Nanobody substitutions against a viral helix-turn-helix protein

The target is a putative DNA-binding protein with a helix-turn-helix domain, from a viral metagenome.

Target sequence: MKVGRKIRSLRESAGIPVQQAAARSGISRQYWYMIEGDKRNPSIRTLDRMASALGLSVVDLIAEKVAR

Starting nanobody (VHH) sequence: QVQLQESGGGLVQAGGSLRLSCAASGSNFRVLMMGWYRQAPGKEREFVAGINLLGDTNYADSVKGRFTISRDNAKNTVYLQMNSLKPEDTAVYYCAVKVLYYGSGGYISVSLRKYWGQGTQVTVSS

Modelled complex:
Amino acid sequence: MKVGRKIRSLRESAGIPVQQAAARSGISRQYWYMIEGDKRNPSIRTLDRMASALGLSVVDLIAEKVAR
Amino acid sequence: QVQLQESGGGLVQAGGSLRLSCAASGSNFRVLMMGWYRQAPGKEREFVAGINLLGDTNYADSVKGRFTISRDNAKNTVYLQMNSLKPEDTAVYYCAVKVLYYGSGGYISVSLRKYWGQGTQVTVSS
């Protein structure tokens, strides 16, 4: 699953700049951008911090359609 | 599904105040952003004010200092306090929300959706 595009979509839809999101999550702006671009695979702990920085939960970042 | 209902519009004299409300109802959604847009006759719909899920606000330059946006997360309701109204503020005001929609059943993905209210008329007489 490519979580980076989802994170970018959610952050942009909420109108949250990367600088603010990164500061709230405790990771650098560069690292945040790399995750959004799918250039790094974040740990579950990092995903939790990113979700919280957006006012969301990890489930909101990783939910996907189930083919059934 | 999400439905929006605006209220609080009406006729007011210049210099007066109105408070608009917009309640989001439905199931299986989480609000990311709520805002107000307006459209005067013969003009394009324009942004007025927005508030995100973290409480950050943004305003069009034409309303800064006169309008205040707020929200009540428990009620999924956004408010627009409009002070020092001018005839130029006359328009239909539309509530808009961007939501994270979860769908129904155990098989539905999370999606981003935008919903518009039906609009409420604000008329400011001189």
């Amino acid at each position: 699953m490519k979580v980076g595009r989802k994170i970018r979509s959610l952050r942009e839809s909420a109108g949250i700049p990367v600088q603010q999101a990164a500061a709230r999550s405790g990771i650098s702006r560069q690292y945040w951008y790399m995750i959004e671009g799918d250039k790094r695979n974040p740990s579950i702990r990092t995903l939790d911090r990113m979700a919280s920085a957006l006012g969301l939960s990890v489930v909101d970042l990783i939910a996907e359609k189930v083919a059934r | 599904q999400v439905q929006l209902q605006e209220s609080g519009g009406g006729l007011v004299q210049a210099g007066g105040s109105l408070r608009l409300s917009c309640a989001a109802s439905g199931s299986n959604f989480r609000v990311l952003m709520m805002g107000w847009y307006r459209q005067a006759p013969g003009k394009e719909r324009e942004f007025v004010a927005g508030i995100n899920l973290l409480g950050d606000t943004n305003y069009a330059d034409s309303v800064k200092g006169r309008f205040t946006i707020s929200r009540d997360n428990a009620k999924n309701t956004v408010y627009l306090q409009m002070n020092s109204l001018k005839p130029e503020d006359t328009a239909v005001y539309y509530c808009a929300v961007k939501v994270l929609y979860y769908g129904s059943g155990g098989y539905i993905s999370v999606s981003l959706r935008k919903y518009w209210g039906q609009g409420t008329q604000v008329t400011v007489s001189s």

The site combines helical target residues, including K6, L10, S13, A14, R24 and D60, with loop residues at G15–I16, G55–L56 and A63–V66. Both chains are numbered sequentially, without an antibody numbering scheme. All structures and outcomes here come from computer prediction, not from experiment. Each trial modifies the baseline, the best design up to that point, and is compared with it.

Trial 1 changes L to W at position 54 in CDR2, and predicted affinity decreases sharply. The original leucine rests against target I16 and R24, whereas the variant cannot be placed reliably on the target. Tryptophan's double ring may be too large for this spot. The baseline stays as it is.

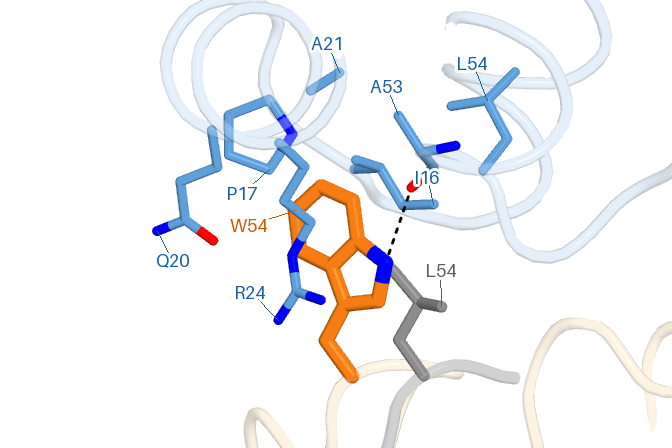
L to W at binder position 54 near target I16 and R24, with the old side chain gray, the new one orange and target residues blue. Dashes in these pictures mark polar contacts in a single prediction; the text counts only contacts that most of the models share.

Trial 2 combines L to F at position 32 in CDR1 with D to E at position 56 in CDR2, and ranks lower. In the baseline, binder L32 touches target A14 and binder D56 hydrogen-bonds to target Q20. Both replacements are larger, but the variant's binding mode is uncertain and neither can be singled out. Both are dropped.

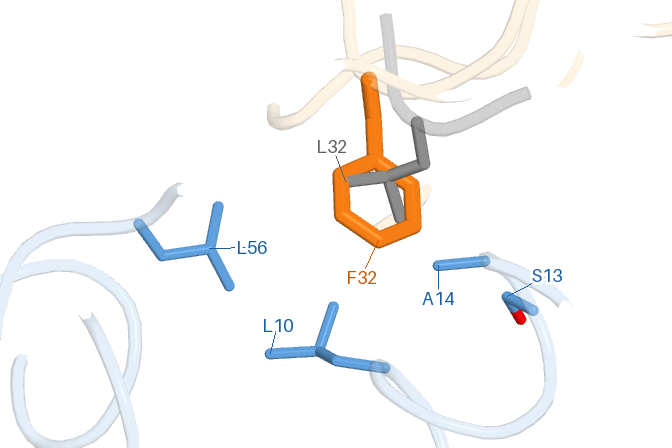
L to F at binder position 32, with target L10, S13, A14 and L56.

Trial 3 makes two CDR3 substitutions, Y to S at position 102 and Y to F at position 107, which together are expected to reduce affinity. Binder Y102 lies against target D60 and hydrogen-bonds to it, while binder Y107 contacts target V66 and R68. The variant has no dependable placement. Serine may be too short to reach the aspartate, though the other substitution could also contribute. Neither is kept.

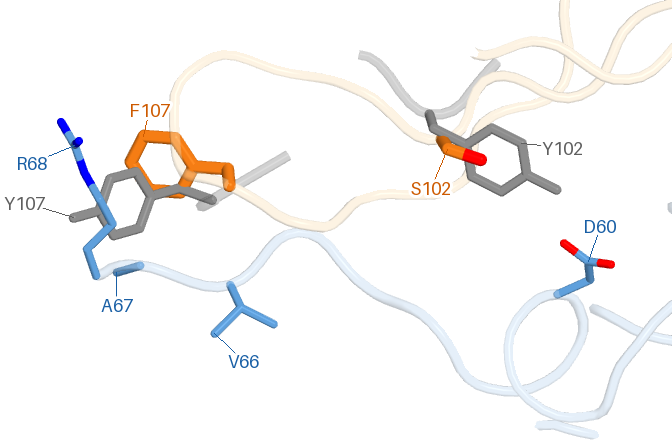
Y to S at binder position 102 and Y to F at 107, with target D60, V66 and R68.

Trial 4, L to F at position 112 in CDR3, is expected to hurt. The leucine sits against S13 on a target helix, and with phenylalanine the model finds no convincing arrangement. A rigid ring plausibly fits this surface less well, and leucine stays.

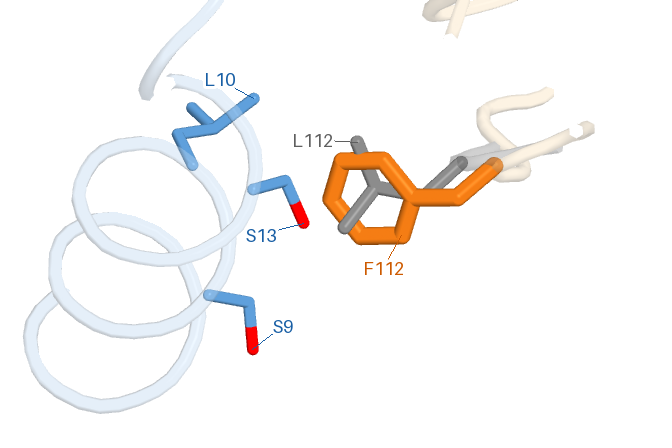
L to F at binder position 112, with target S9, L10 and S13.

Trial 5 changes L to F at position 54, I to P at position 108 and V to N at position 110, and predicted affinity increases greatly. In CDR2, F54 keeps leucine's contacts with target I16 and R24 and extends to target A53, L54 and G55. A single ring seems to fill this patch where tryptophan may overfill it. In CDR3, P108 grazes target V59, A63 and E64, where isoleucine had no consistent partner.

Binder V110 only leaned against target A63. N110 hydrogen-bonds to target K6 and the backbone of target D60, and its own backbone pairs with that of target E64 and V66. Elsewhere, binder L32 reaches target S13 and binder S111 reaches target V66, while binder N52 loses a hydrogen bond to the target A14 backbone. The gain belongs to the three substitutions jointly, and all enter the baseline.

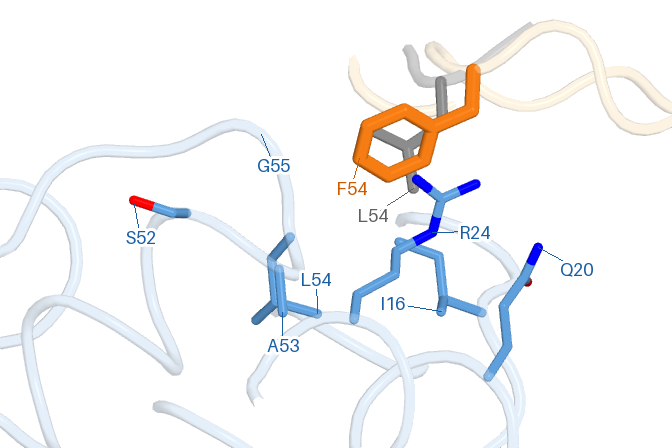
L to F at binder position 54, with target I16, R24, A53, L54 and G55.

Trial 6 pairs P to A at position 108 with N to D at position 110, and ranks far lower. Proline's light contacts and asparagine's hydrogen bonds give way to an unresolved complex. Aspartate cannot donate a side-chain hydrogen bond and would bring negative charge near target D60 and E64, while alanine may loosen the loop. Either could matter, and both are discarded.

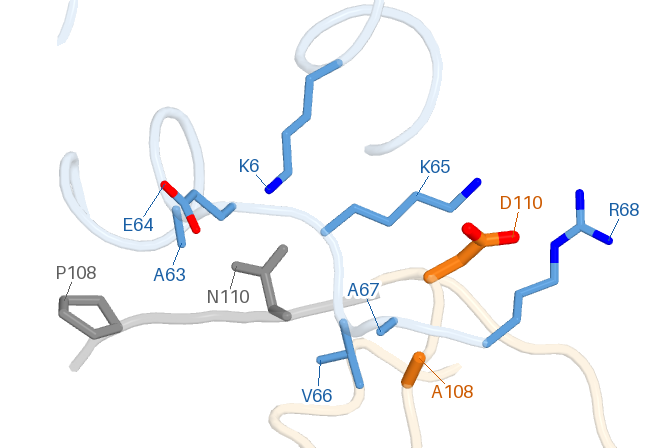
P to A at binder position 108 and N to D at 110, laid onto the earlier design's pose, with target K6 and A63 through R68.

Trial 7 changes M to Y at position 33 in CDR1 and is expected to enhance affinity. Methionine and tyrosine both contact target A14 and G15, so new partners do not explain the gain. A flat ring may simply cover these small residues better. Y33 joins the baseline.

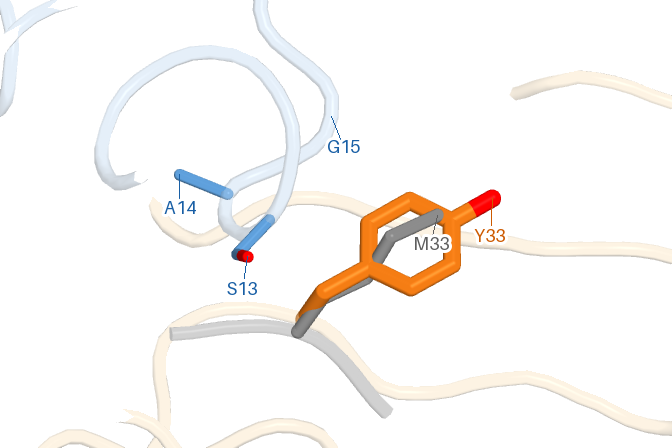
M to Y at binder position 33, with target S13, A14 and G15.

Trial 8 combines K to N at position 98 with Y to S at position 107, both in CDR3, and ranks higher. Like lysine, N98 touches target S13, but it adds a hydrogen bond to that residue's backbone, a good partner for a short amide. Position 107 has no regular target contact in the current baseline or the variant. Binder S111 gains a hydrogen bond to the target V66 backbone, and binder R30 loses contact with target L56. N98 is the more obvious contributor but is not tested alone. Both substitutions are carried forward.

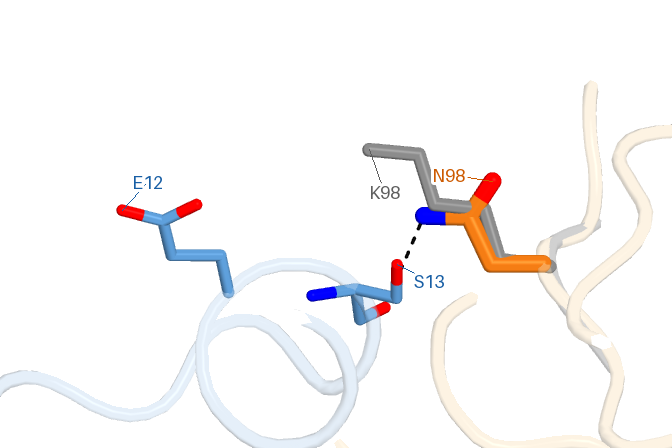
K to N at binder position 98, with target E12 and S13.

With N to S at position 110 in trial 9, predicted affinity decreases steeply. Serine only brushes target D60, K65 and V66, and asparagine's hydrogen bonds disappear. Binder Y101 and S109 lose contact with target V66, and binder P108 with target V59. Binder D56 gains a salt bridge to target R24 and S109 meets target K65, without making up the loss. Polarity alone appears insufficient here, so asparagine stays.

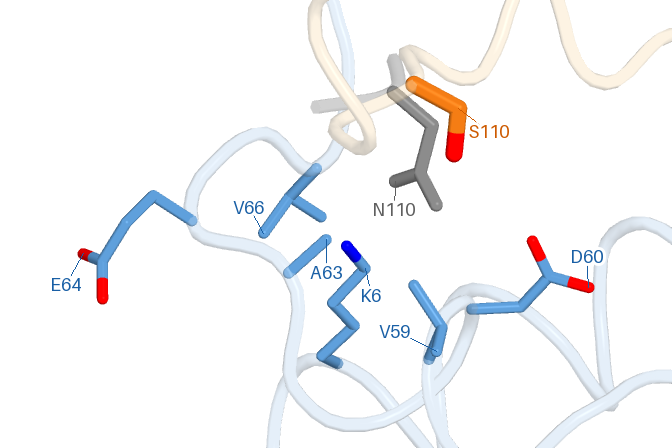
N to S at binder position 110, with target K6, D60, E64 and V66.

Trial 10, N to I at position 110, is expected to hurt badly. Isoleucine rests against target A63, as the starting valine did, and makes none of asparagine's hydrogen bonds. Binder Y101 and P108 again lose their contacts, and binder S111 loses its bond to the target V66 backbone. The amide probably anchors the surrounding CDR3 loop. The baseline is unchanged.

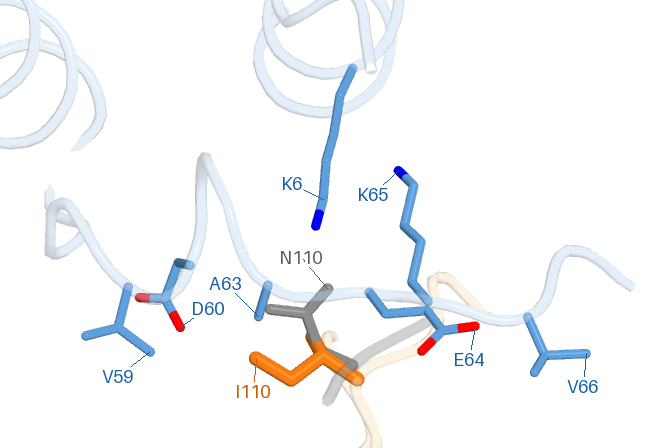
N to I at binder position 110, with target K6, D60, A63, E64 and V66.

Trial 11 changes L to Y at position 32 and Y to R at position 33, and ranks much lower. The baseline residues together cover target S13, A14 and G15, but the variant does not settle into a credible complex. A ring at 32 may crowd the helix, which would also fit trial 2, or charged arginine may suit the alanine and glycine poorly. Neither is adopted.

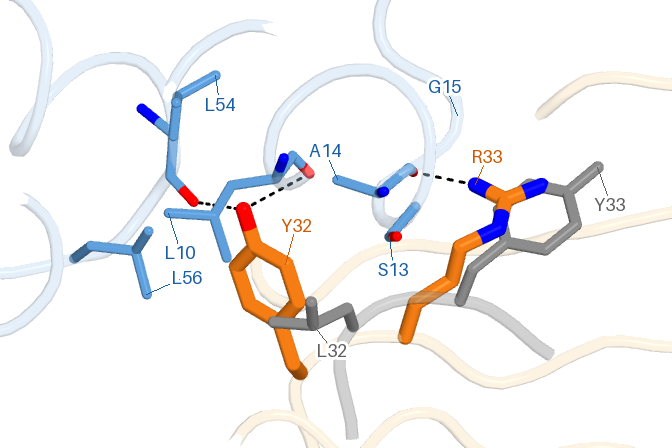
L to Y at binder position 32 and Y to R at 33, with target S13, A14 and G15.

In trial 12, N to D at position 98, Y to M at position 101 and Y to D at position 102 are expected to reduce affinity greatly. The original residues engage target S13, V66 and D60, respectively, and the variant's position is uncertain. D98 could not donate a side-chain hydrogen bond to the target backbone, and D102 might repel target D60. These remain guesses, and all three substitutions are dropped.

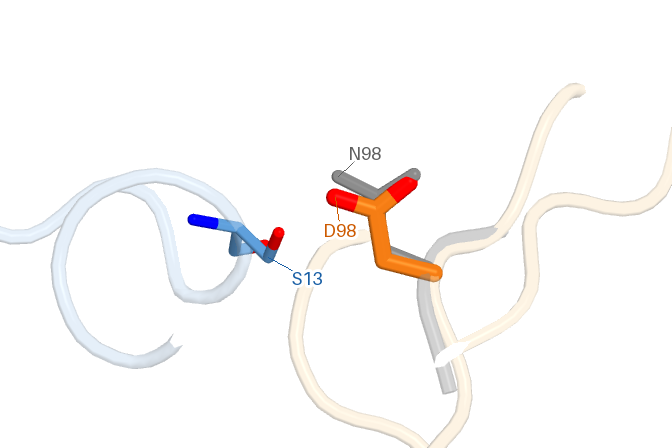
N to D at binder position 98, laid onto the earlier design's pose, with target S13.

Trial 13 changes S to N at position 111 in CDR3, leaving predicted affinity about the same. Asparagine keeps serine's contact with target V66 but lacks its hydrogen bond to that residue's backbone, which suggests the bond is dispensable. The baseline keeps serine.

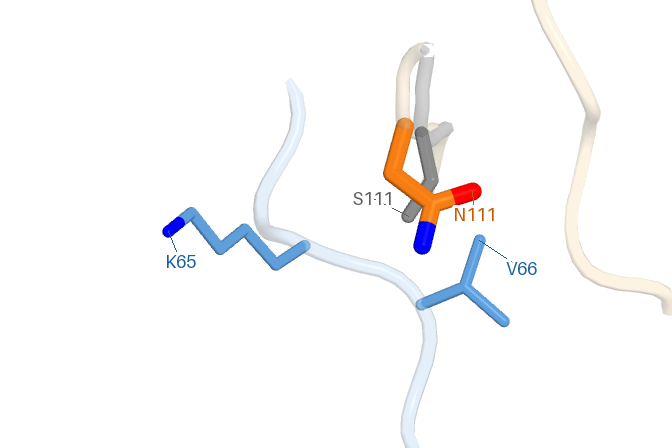
S to N at binder position 111, with target K65 and V66.

Trial 14 makes three CDR3 substitutions, G to Y at position 103, N to I at position 110 and S to D at position 111, and predicted affinity decreases markedly. Y103 meets target V66 more fully than glycine does, while D111 only skims it and lacks serine's hydrogen bond. I110 touches target A63 and retains the backbone pairing with target E64 and V66, but not the bonds to target K6 and D60. Binder N98, Y101 and P108 also lose contacts, although binder D56 gains a salt bridge to target R24. Given trial 10, isoleucine alone could account for the decline. None is kept.

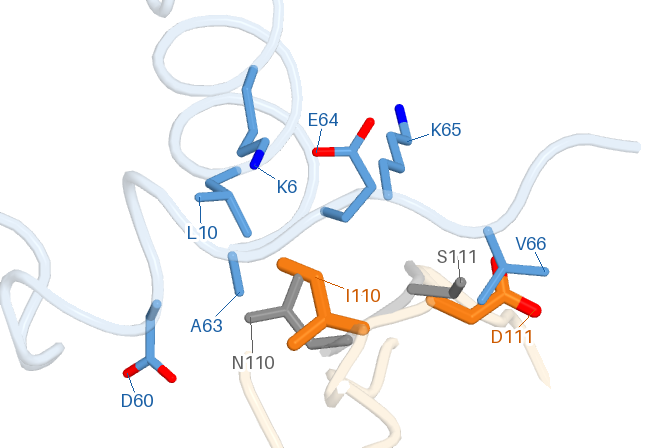
N to I at binder position 110 and S to D at 111, with target K6, D60, A63, E64 and V66.

Trial 15 pairs L to G at position 100 with Y to Q at position 102 in CDR3, and ranks far lower. Binder L100 lies against target L10 and D60, and binder Y102 also engages that aspartate. The model cannot place the variant with assurance. Removing both a hydrophobic side chain and a ring probably strips away too much contact surface, so the baseline stands.

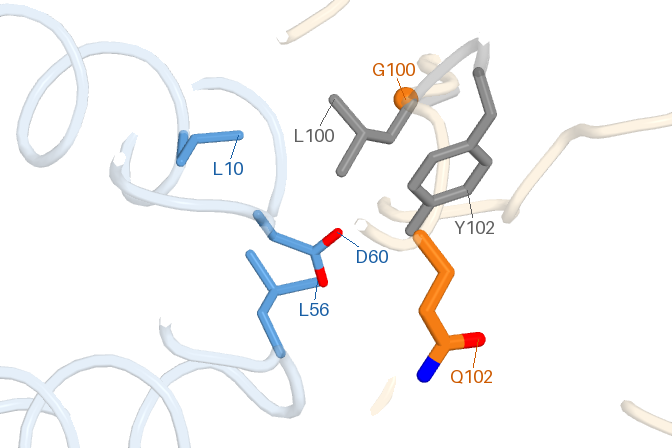
L to G at binder position 100 and Y to Q at 102, laid onto the earlier design's pose, with target L10, L56 and D60.

Trial 16, Y to F at position 102 with G to L at position 103, is expected to hurt considerably. Lacking tyrosine's hydroxyl, F102 loses the hydrogen bond to target D60 and hardly reaches it. L103 presses on target V66, which glycine only grazes, while binder Y101 loses its contact there and binder S111 its hydrogen bond. Binder R30 trades its bond to the target G55 backbone for a salt bridge with target D60. The missing hydroxyl and crowding at 103 are both plausible causes, and both substitutions are discarded.

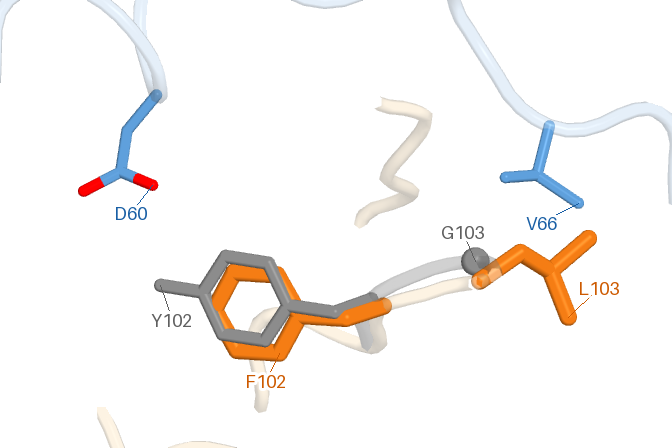
Y to F at binder position 102 and G to L at 103, with target D60 and V66.

Trial 17 changes L to V at position 32, L to V at position 53 in CDR2 and G to A at position 103, and predicted affinity decreases. The shorter V32 keeps target A14 but loses target S13. V53, like leucine, only skims target L54 and G55. A103 makes fuller contact with target V66, and binder Y101 again loses its own, hinting at competition for space. Binder Y102 and P108 also lose contacts. Binder R30 and D56 gain salt bridges and binder N52 reaches target I16, but these do not compensate. None of the three is retained.

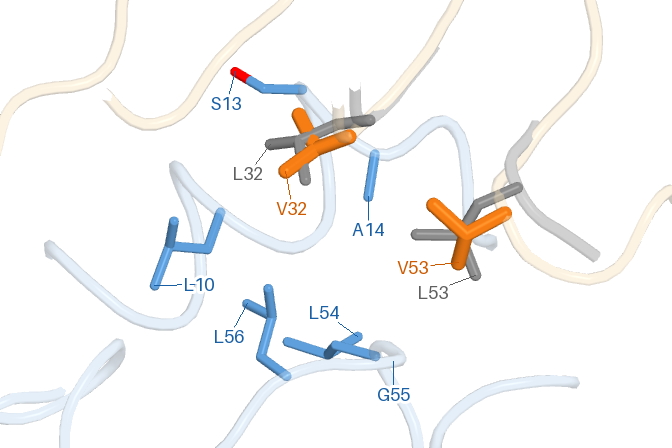
L to V at binder positions 32 and 53, with target S13, A14, L54 and G55.

The best design is the trial 8 baseline, which introduces Y33, F54, N98, S107, P108 and N110. It ranks far higher than the start, and its interface is predicted with confidence.

Final sequence: QVQLQESGGGLVQAGGSLRLSCAASGSNFRVLYMGWYRQAPGKEREFVAGINLFGDTNYADSVKGRFTISRDNAKNTVYLQMNSLKPEDTAVYYCAVNVLYYGSGGSPSNSLRKYWGQGTQVTVSS

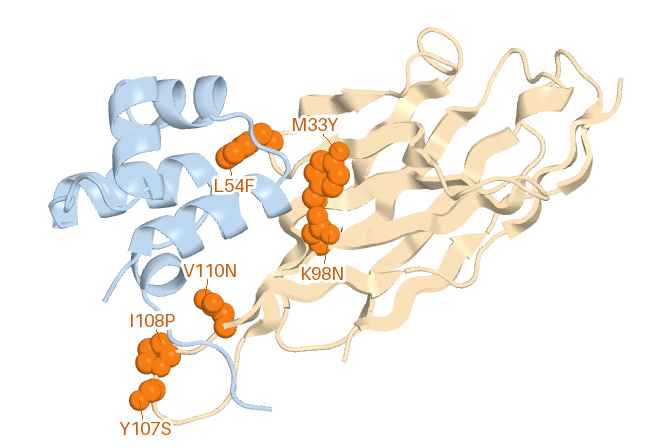
The whole final complex, with the target pale blue, the binder pale orange and side chains that differ from the start as orange spheres.

The predictions favor, most clearly, asparagine at binder position 110, where it links target K6 with the backbone around target D60, E64 and V66. Serine and isoleucine each rank far lower there. Tyrosine is favored over methionine at binder position 33, against target A14 and G15, and leucine over phenylalanine at binder position 112, along target S9, L10 and S13.

Evidence from combined substitutions supports phenylalanine at binder position 54, on the patch around target I16 and R24, and a neutral amide at 98 for the target S13 backbone. It also supports keeping leucines at binder positions 32 and 100, tyrosine at 102 for target D60, and proline at 108. Binder position 111 accepts serine or asparagine.

The predictions argue against tryptophan at binder position 54. Less certainly, they disfavor rings at 32, any of the tested replacements for glycine at 103, and aspartate at 98, 102 or 110. Added salt bridges at the edge of the site are not expected to make up for a disturbed CDR3.